Student: The target is a thioredoxin family protein from Mycoplasma, with this sequence: MLKVVKKDDKLDLSGPKNMVLFTATWCGMCSMFKPVVEEFVSKHDEVVVYSVDVDENRELAREYGVTSIPSYYIIENDKMVDSKVGFIPLPQLEKLVLG

The starting nanobody is: EVQLVESGGGVVQPGGSLRLSCAASGFSFSRSIMYWYRQAAGIERELIASILFTGVTSYVDSVKGRFTISRDNSENTMYLQMNSLRAEDTGLYYCTALEIIDGPGPVTLDEYWGQGTLVTVSS

Modelled complex:
């Protein structure tokens, strides 16, 4: 499931598999990564992906220490277990999140 | 080096107006997203307005219709026009910038802060 985070939303990261993705509409690499993320969520409905626009969600981006985009953080049961910056293809994203 | 210098703060009566300025140097102003934050005593600082390098603006609900953010890239300066001021608008107003550094890899975001300018709205 892909959820677009709105200003002042609180993220529910208590589930078993979550990804928080930091992005922006003007970011070329983010645009290239978007179809990979969309295919990922279509195949893995047990994973919740939160899409966070860094322009509109400055405090959340600052809380995570985001200095580059796209950045994404893997959180399981409210615990960060991994993170990555930049584009990766679908098989690598599957391994990062699931395996 | 990087500088963000706010000016235009002062003491004003309720219903009055002020215009804040933020003069920028040492980074690419035209490739930056600019923000105004404010901080009242005893309260966490609050993002109140933003303006993208494209000119698109956003505001927190409490200032919509009263405050106007703008920028002049030829002067490396951002502005905040504050109208219909209220006592709750009292606080220290910070200019901030998020510089966008594009390249072949991930986009880098560098953040800069000014020292603030004080706005006091009192009867």
């Amino acid at each position: 499931m892909l959820k677009v985070v709105k200003k002042d939303d609180k993220l529910d990261l208590s589930g078993p598999k979550n990804m928080v993705l930091f992005t922006a509409t003007w970011c070329g690499m983010c645009s290239m990564f978007k179809p990979v993320v969309e295919e990922f969520v279509s195949k893995h409905d047990e994973v919740v992906v939160y899409s966070v626009d860094v322009d509109e969600n400055r405090e959340l981006a600052r809380e995570y220490g985001v200095t580059s985009i796209p950045s994404y953080y893997i959180i399981e049961n409210d615990k960060m277990v991994d993170s990555k910056v930049g584009f990766i293809p679908l098989p690598q994203l599957e391994k990062l999140v699931l395996g | 080096e990087v500088q963000l210098v706010e000016s235009g703060g002062g003491v004003v009566q309720p219903g009055g107006s002020l215009r804040l300025s933020c003069a920028a140097s040492g980074f690419s102003f035209s490739r930056s997203i600019m923000y105004w934050y404010r901080q009242a005593a005893g309260i966490e600082r609050e993002l109140i307005a933003s303006i993208l390098f494209t000119g698109v603006t956003s505001y927190v609900d409490s200032v919509k219709g009263r405050f106007t953010i703008s920028r002049d890239n030829s002067e490396n300066t951002m502005y905040l026009q504050m109208n219909s001021l209220r006592a709750e608008d009292t606080g220290l107003y910070y200019c901030t910038a998020l510089e966008i550094i594009d390249g072949p890899g991930p986009v880098t975001l560098d953040e800069y802060w000014g020292q603030g300018t004080l706005v006091t709205v009192s009867s």

Tutor: All structures and binding effects here are a model's predictions, presumably reasonable but not measured.

Student: Numbering each chain sequentially, what is the expected effect of the binder change Y35W?

Tutor: Essentially none, so the starting design remains our template, the best so far. In CDR1, Tyr35 rests against target Arg58, and tryptophan also reaches target Asp55. Binder Leu109 and Trp113 pick up target Ile69 and Arg62, respectively, but the added contact brings no clear benefit.

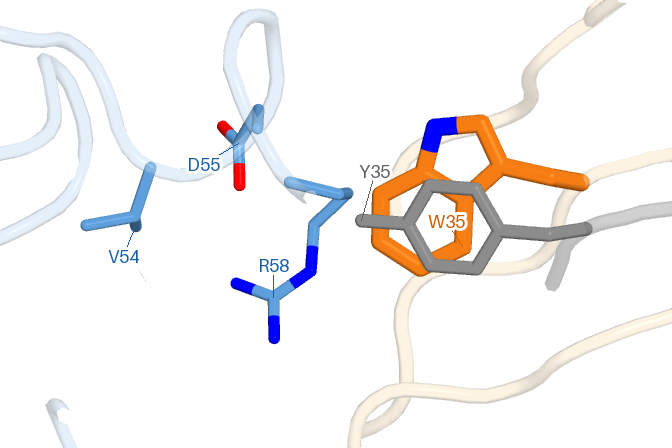
Y35W beside target Val54, Asp55 and Arg58, with the old side chain gray, the new one orange and target residues blue. The close-ups each come from a single predicted structure, whose polar contacts are dashed; the text counts only contacts that most of the models share.

Student: Is I33N/T108R likely to harm binding?

Tutor: No, it is predicted to help, and becomes the template. In CDR1, Ile33 only grazes target Trp26 and Asp55, whereas Asn33 hydrogen-bonds to that aspartate, which binder Leu52 now touches too. CDR3 position 108 skims target Thr67 and Ser68 with either residue. The new polar pairing is the plausible cause, though neither change is tried alone.

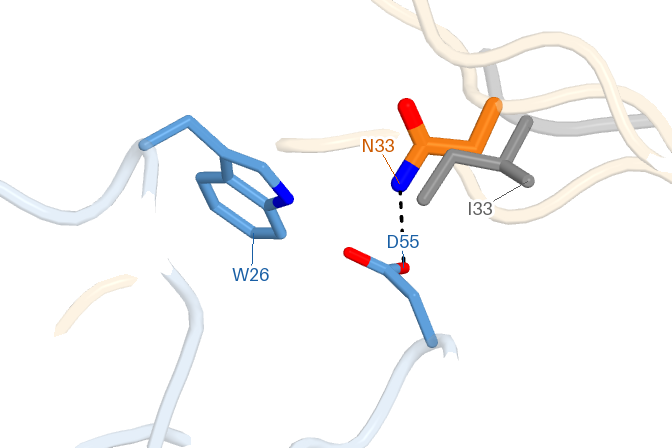
I33N with target Trp26 and Asp55.

Student: How should G105R/R108N rank against the template?

Tutor: Far below it, with no reliable pose predicted. In CDR3, Gly105 only brushes target Met29, and Arg108 makes little contact. Glycine may allow a loop shape that arginine cannot adopt, but this round does not separate the changes.

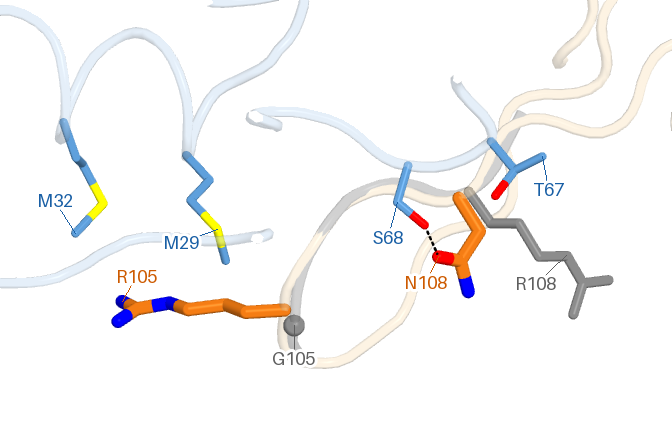
G105R/R108N with target Met29, Met32, Thr67 and Ser68.

Student: What should Y35H/R108N do to binding?

Tutor: It is expected to diminish it. The template's Tyr35 hydrogen-bonds to target Asp55 and lies against target Arg58, while the shorter histidine scarcely reaches that arginine. Hydrogen bonds from binder Asn33 to target Asp55 and binder Tyr37 to target Arg62 also disappear. Position 35 may need a larger ring, although R108N could contribute.

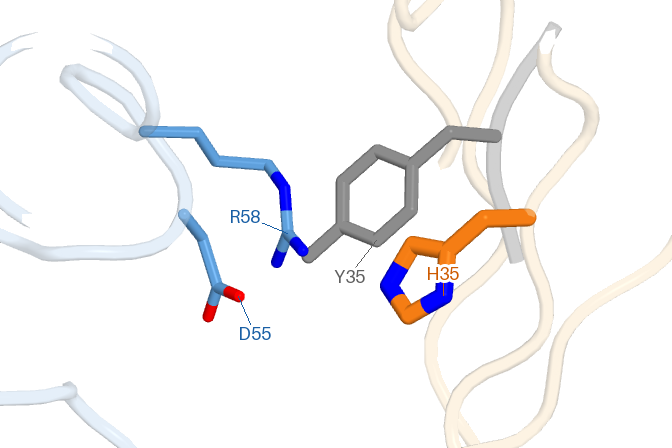
Y35H with target Asp55 and Arg58.

Student: Is I100T/P106G likely to be harmful?

Tutor: No, predicted binding improves, and both CDR3 changes join the template. Thr100 keeps isoleucine's contact with target Trp26. Pro106 sits against target Val85 and Gly86, whereas glycine merely grazes target Met29 and Ile69. These contacts don't explain the gain; perhaps a more flexible loop settles better.

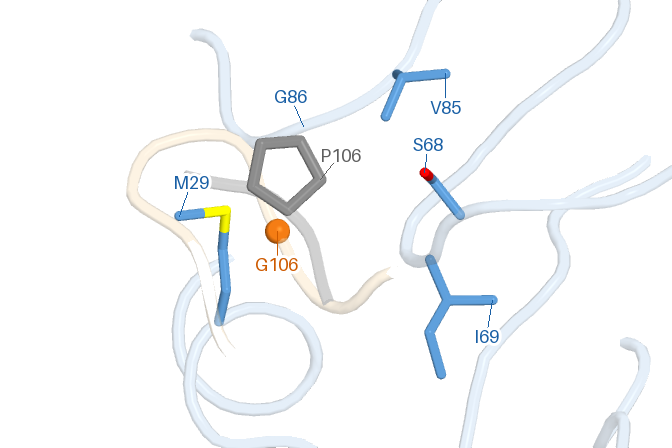
P106G with target Met29, Ile69, Val85 and Gly86.

Student: Where does L98K rank?

Tutor: Far below the template in predicted binding. Leu98 in CDR3 packs against target Arg58, and lysine puts a positive charge beside that positive residue, so repulsion is the likely problem. Binder Tyr37 also trades its hydrogen bond to target Arg62 for contact with target Arg58.

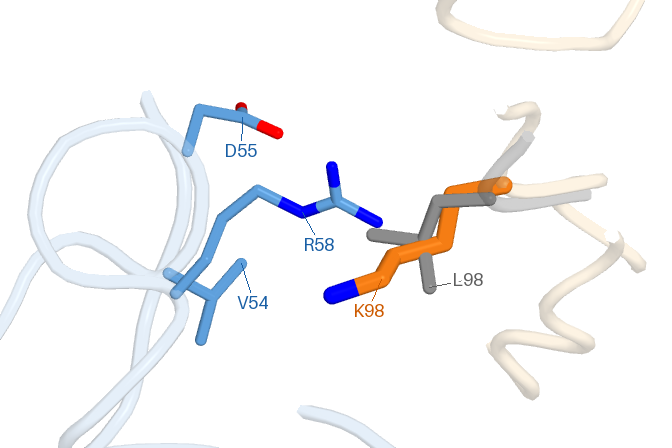
L98K with target Val54, Asp55 and Arg58.

Student: What effect is expected from L109S?

Tutor: Much weaker predicted binding. Leu109 in CDR3 nestles against target Trp26, Thr67 and Ile69, and forms a backbone hydrogen bond with that threonine. With serine, no dependable pose emerges. A small polar side chain probably cannot cover this largely nonpolar patch.

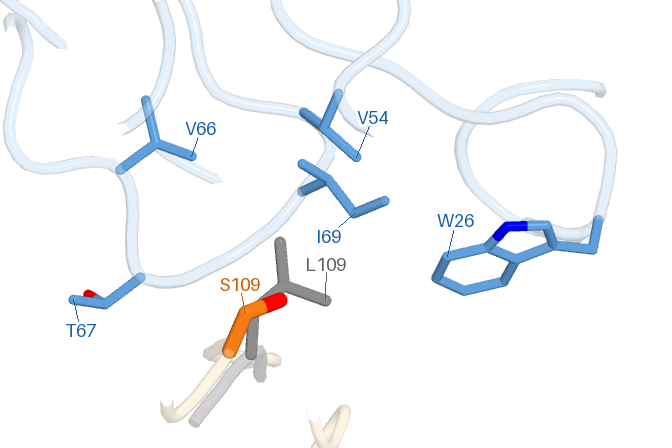
L109S laid onto the template's pose, with target Trp26, Thr67 and Ile69.

Student: Would L109F hurt binding?

Tutor: Yes, severely, according to the prediction. Phenylalanine keeps leucine's contacts, including the backbone bond, and adds target Val54, so the contacts don't account for the drop. The site may suit leucine's branched shape better than a broad, rigid ring.

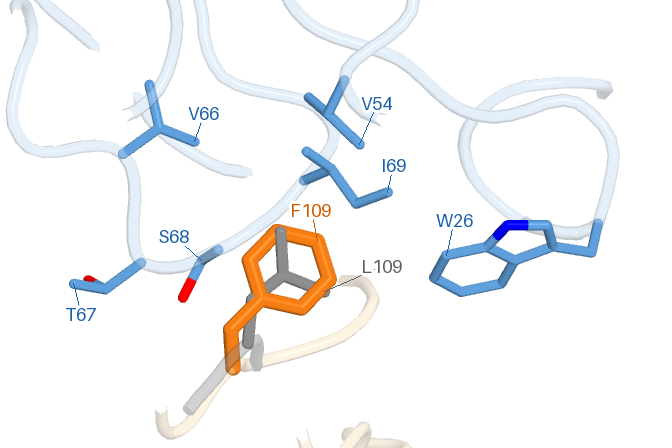
L109F with target Trp26, Val54, Thr67 and Ile69.

Student: How does Y35R/L109V compare with the template?

Tutor: It ranks far lower, and its modelled placement is uncertain. Arginine would bring positive charge to where binder Tyr35 meets target Arg58, and valine has less reach than leucine toward target Trp26 and Ile69. Either or both could be responsible.

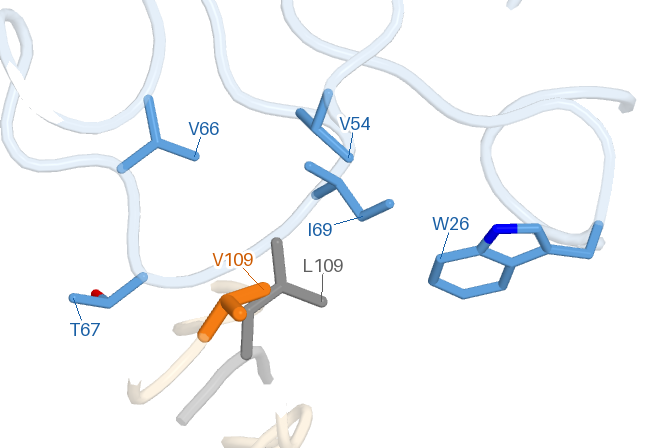
L109V laid onto the template's pose, with target Trp26, Thr67 and Ile69.

Student: What is E111L expected to do?

Tutor: It is expected to diminish binding greatly. Glu111 in CDR3 forms salt bridges with target Arg58 and Arg62, while uncharged leucine finds no lasting contact. Binder Tyr35 and Tyr37 lose their hydrogen bonds to the target as well, suggesting that the glutamate steadies this whole region.

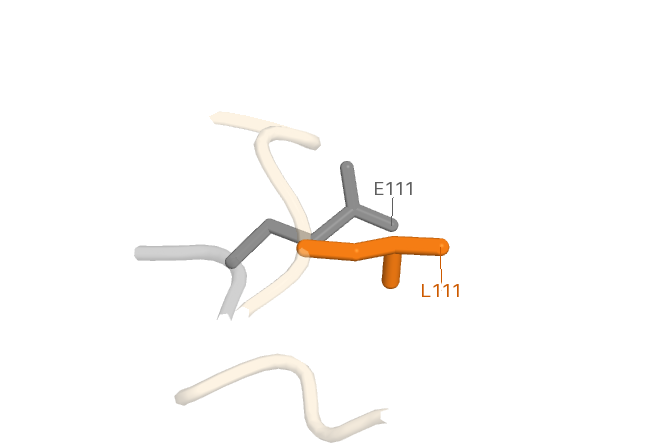
E111L, with the template binder laid onto the variant's pose.

Student: Is F53I likely to do harm?

Tutor: Yes, a large loss is predicted. Phe53 in CDR2 leans on target Trp26, which isoleucine hardly reaches. Contact between the aromatic rings seems to supply something a shorter hydrophobic side chain cannot.

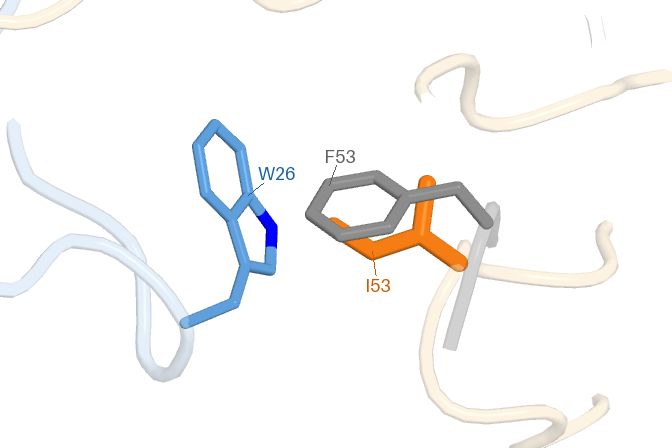
F53I with target Trp26.

Student: Where should L109W/E111D be placed?

Tutor: Far below the template, without a trustworthy predicted pose. Tryptophan may be too bulky for leucine's place by target Thr67 and Ile69. Aspartate keeps the negative charge but may be too short to bridge target Arg58 and Arg62. Their separate effects are unknown.

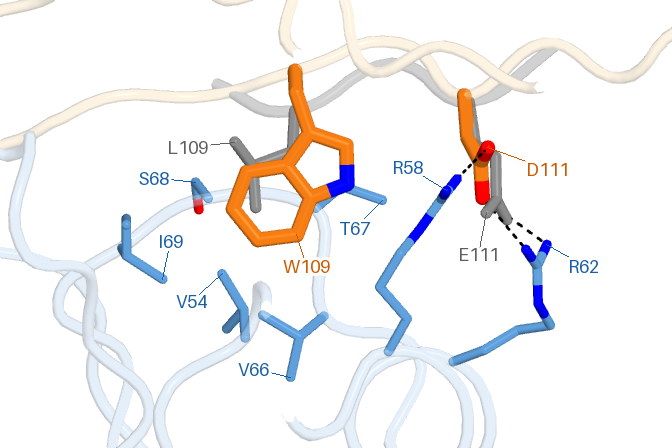
L109W/E111D with target Arg58, Arg62, Thr67 and Ile69.

Student: What should I expect from N33K/L52D?

Tutor: A steep fall in predicted binding. Binder Lys33 touches target Asp55 but, despite the opposite charge, does not replace asparagine's hydrogen bond. Binder Tyr35 loses its bond there too. In CDR2, Leu52 rests on the same aspartate, whereas Asp52 makes no stable contact, possibly through repulsion. Neither change can be singled out.

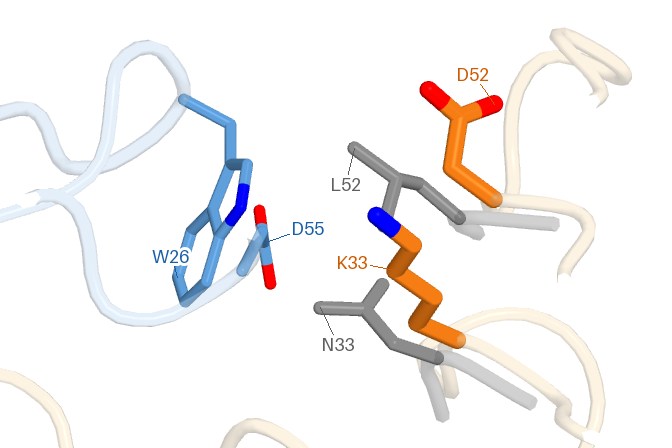
N33K/L52D with target Trp26 and Asp55.

Student: Is F53Y/L98F likely to be detrimental?

Tutor: Yes, modelled binding is weaker. Binder positions 53 and 98 still meet target Trp26 and Arg58, respectively, and binder Thr96 gains a hydrogen bond to that arginine. However, binder Tyr37 loses its bond to target Arg62, and binder Leu109 its packing against target Thr67. The larger side chains may nudge the interface out of alignment.

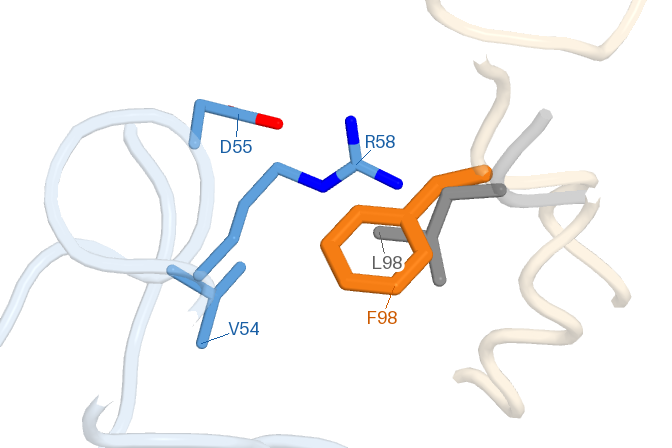
L98F with target Val54, Asp55 and Arg58.

Student: How should T100L rank?

Tutor: Below the template in predicted binding. Both side chains touch target Trp26, but binder Leu109 now loses contact with that ring. Threonine's smaller size or polarity may suit this spot, consistent with the round where it replaces isoleucine.

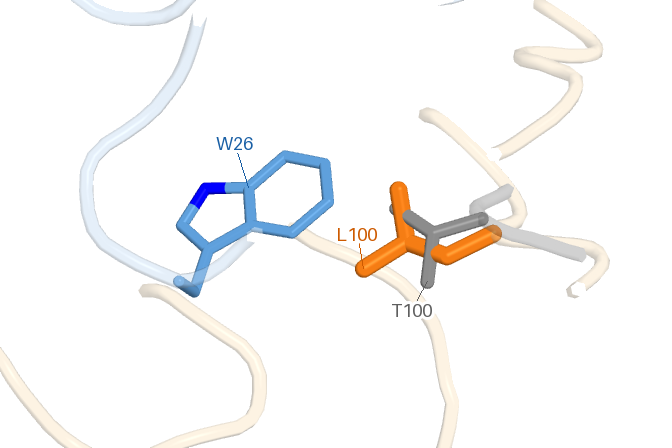
T100L with target Trp26.

Student: What is the expected effect of Y35W on the current template?

Tutor: It is expected to enhance binding, and is carried forward. Binder Trp35 exchanges tyrosine's hydrogen bond to target Asp55 for packing, and still lies against target Arg58. Binder Leu109 again leaves target Trp26, so that loss alone need not be harmful. Since Y35W is neutral in the first round, the broader ring's benefit apparently depends on the changes adopted since.

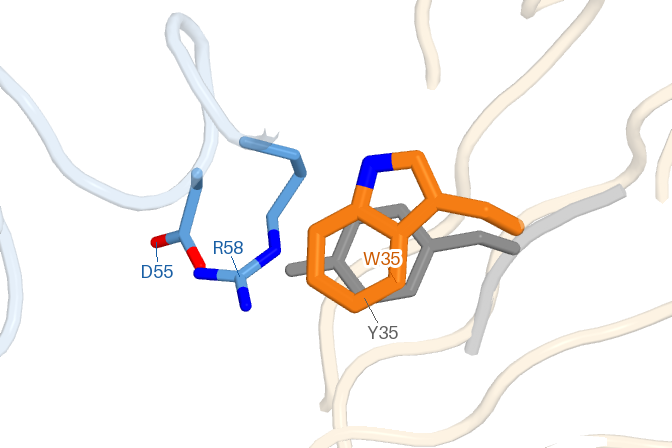
Y35W with target Asp55 and Arg58.

Student: Which design ranks highest overall?

Tutor: The one with I33N/Y35W/I100T/P106G/T108R. It has a confidently modelled interface and is predicted to bind far better than the start: EVQLVESGGGVVQPGGSLRLSCAASGFSFSRSNMWWYRQAAGIERELIASILFTGVTSYVDSVKGRFTISRDNSENTMYLQMNSLRAEDTGLYYCTALETIDGPGGVRLDEYWGQGTLVTVSS

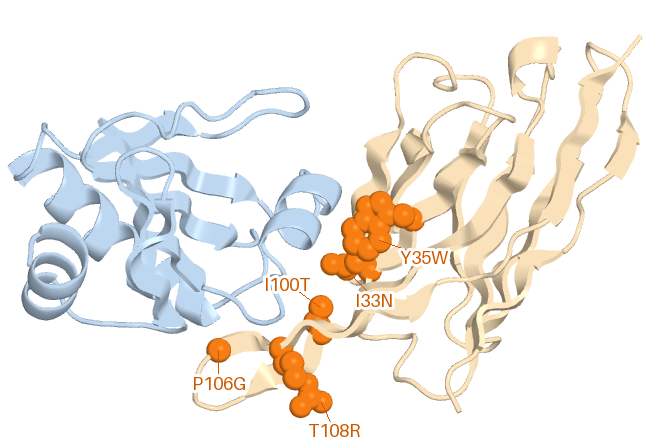
The final complex, with the target pale blue, the binder pale orange and side chains that differ from the start as orange spheres.

Student: What does this target want from a binder?

Tutor: Around target Trp26 and Ile69, the predictions favor a close nonpolar fit: an aromatic Phe53 on the binder, Leu109, and the small Thr100 alongside. Binder Val107 and Leu109 also make backbone hydrogen bonds to target Ile69 and Thr67, and the preferred loop has glycine at 105 and 106, though those are only varied in paired changes.

Around target Asp55, Arg58 and Arg62, they favor complementary charge and hydrogen bonding. The binder supplies Glu111 for salt bridges, Asn33 and Tyr37 for hydrogen bonds, and Trp35, Leu52 and Leu98 for packing.

They disfavor positive charge beside target Arg58, removing the binder's acid at 111 or ring at 53, leucine at 100, and either smaller or bulkier replacements for Leu109. Negative charge beside target Asp55 is probably best avoided too.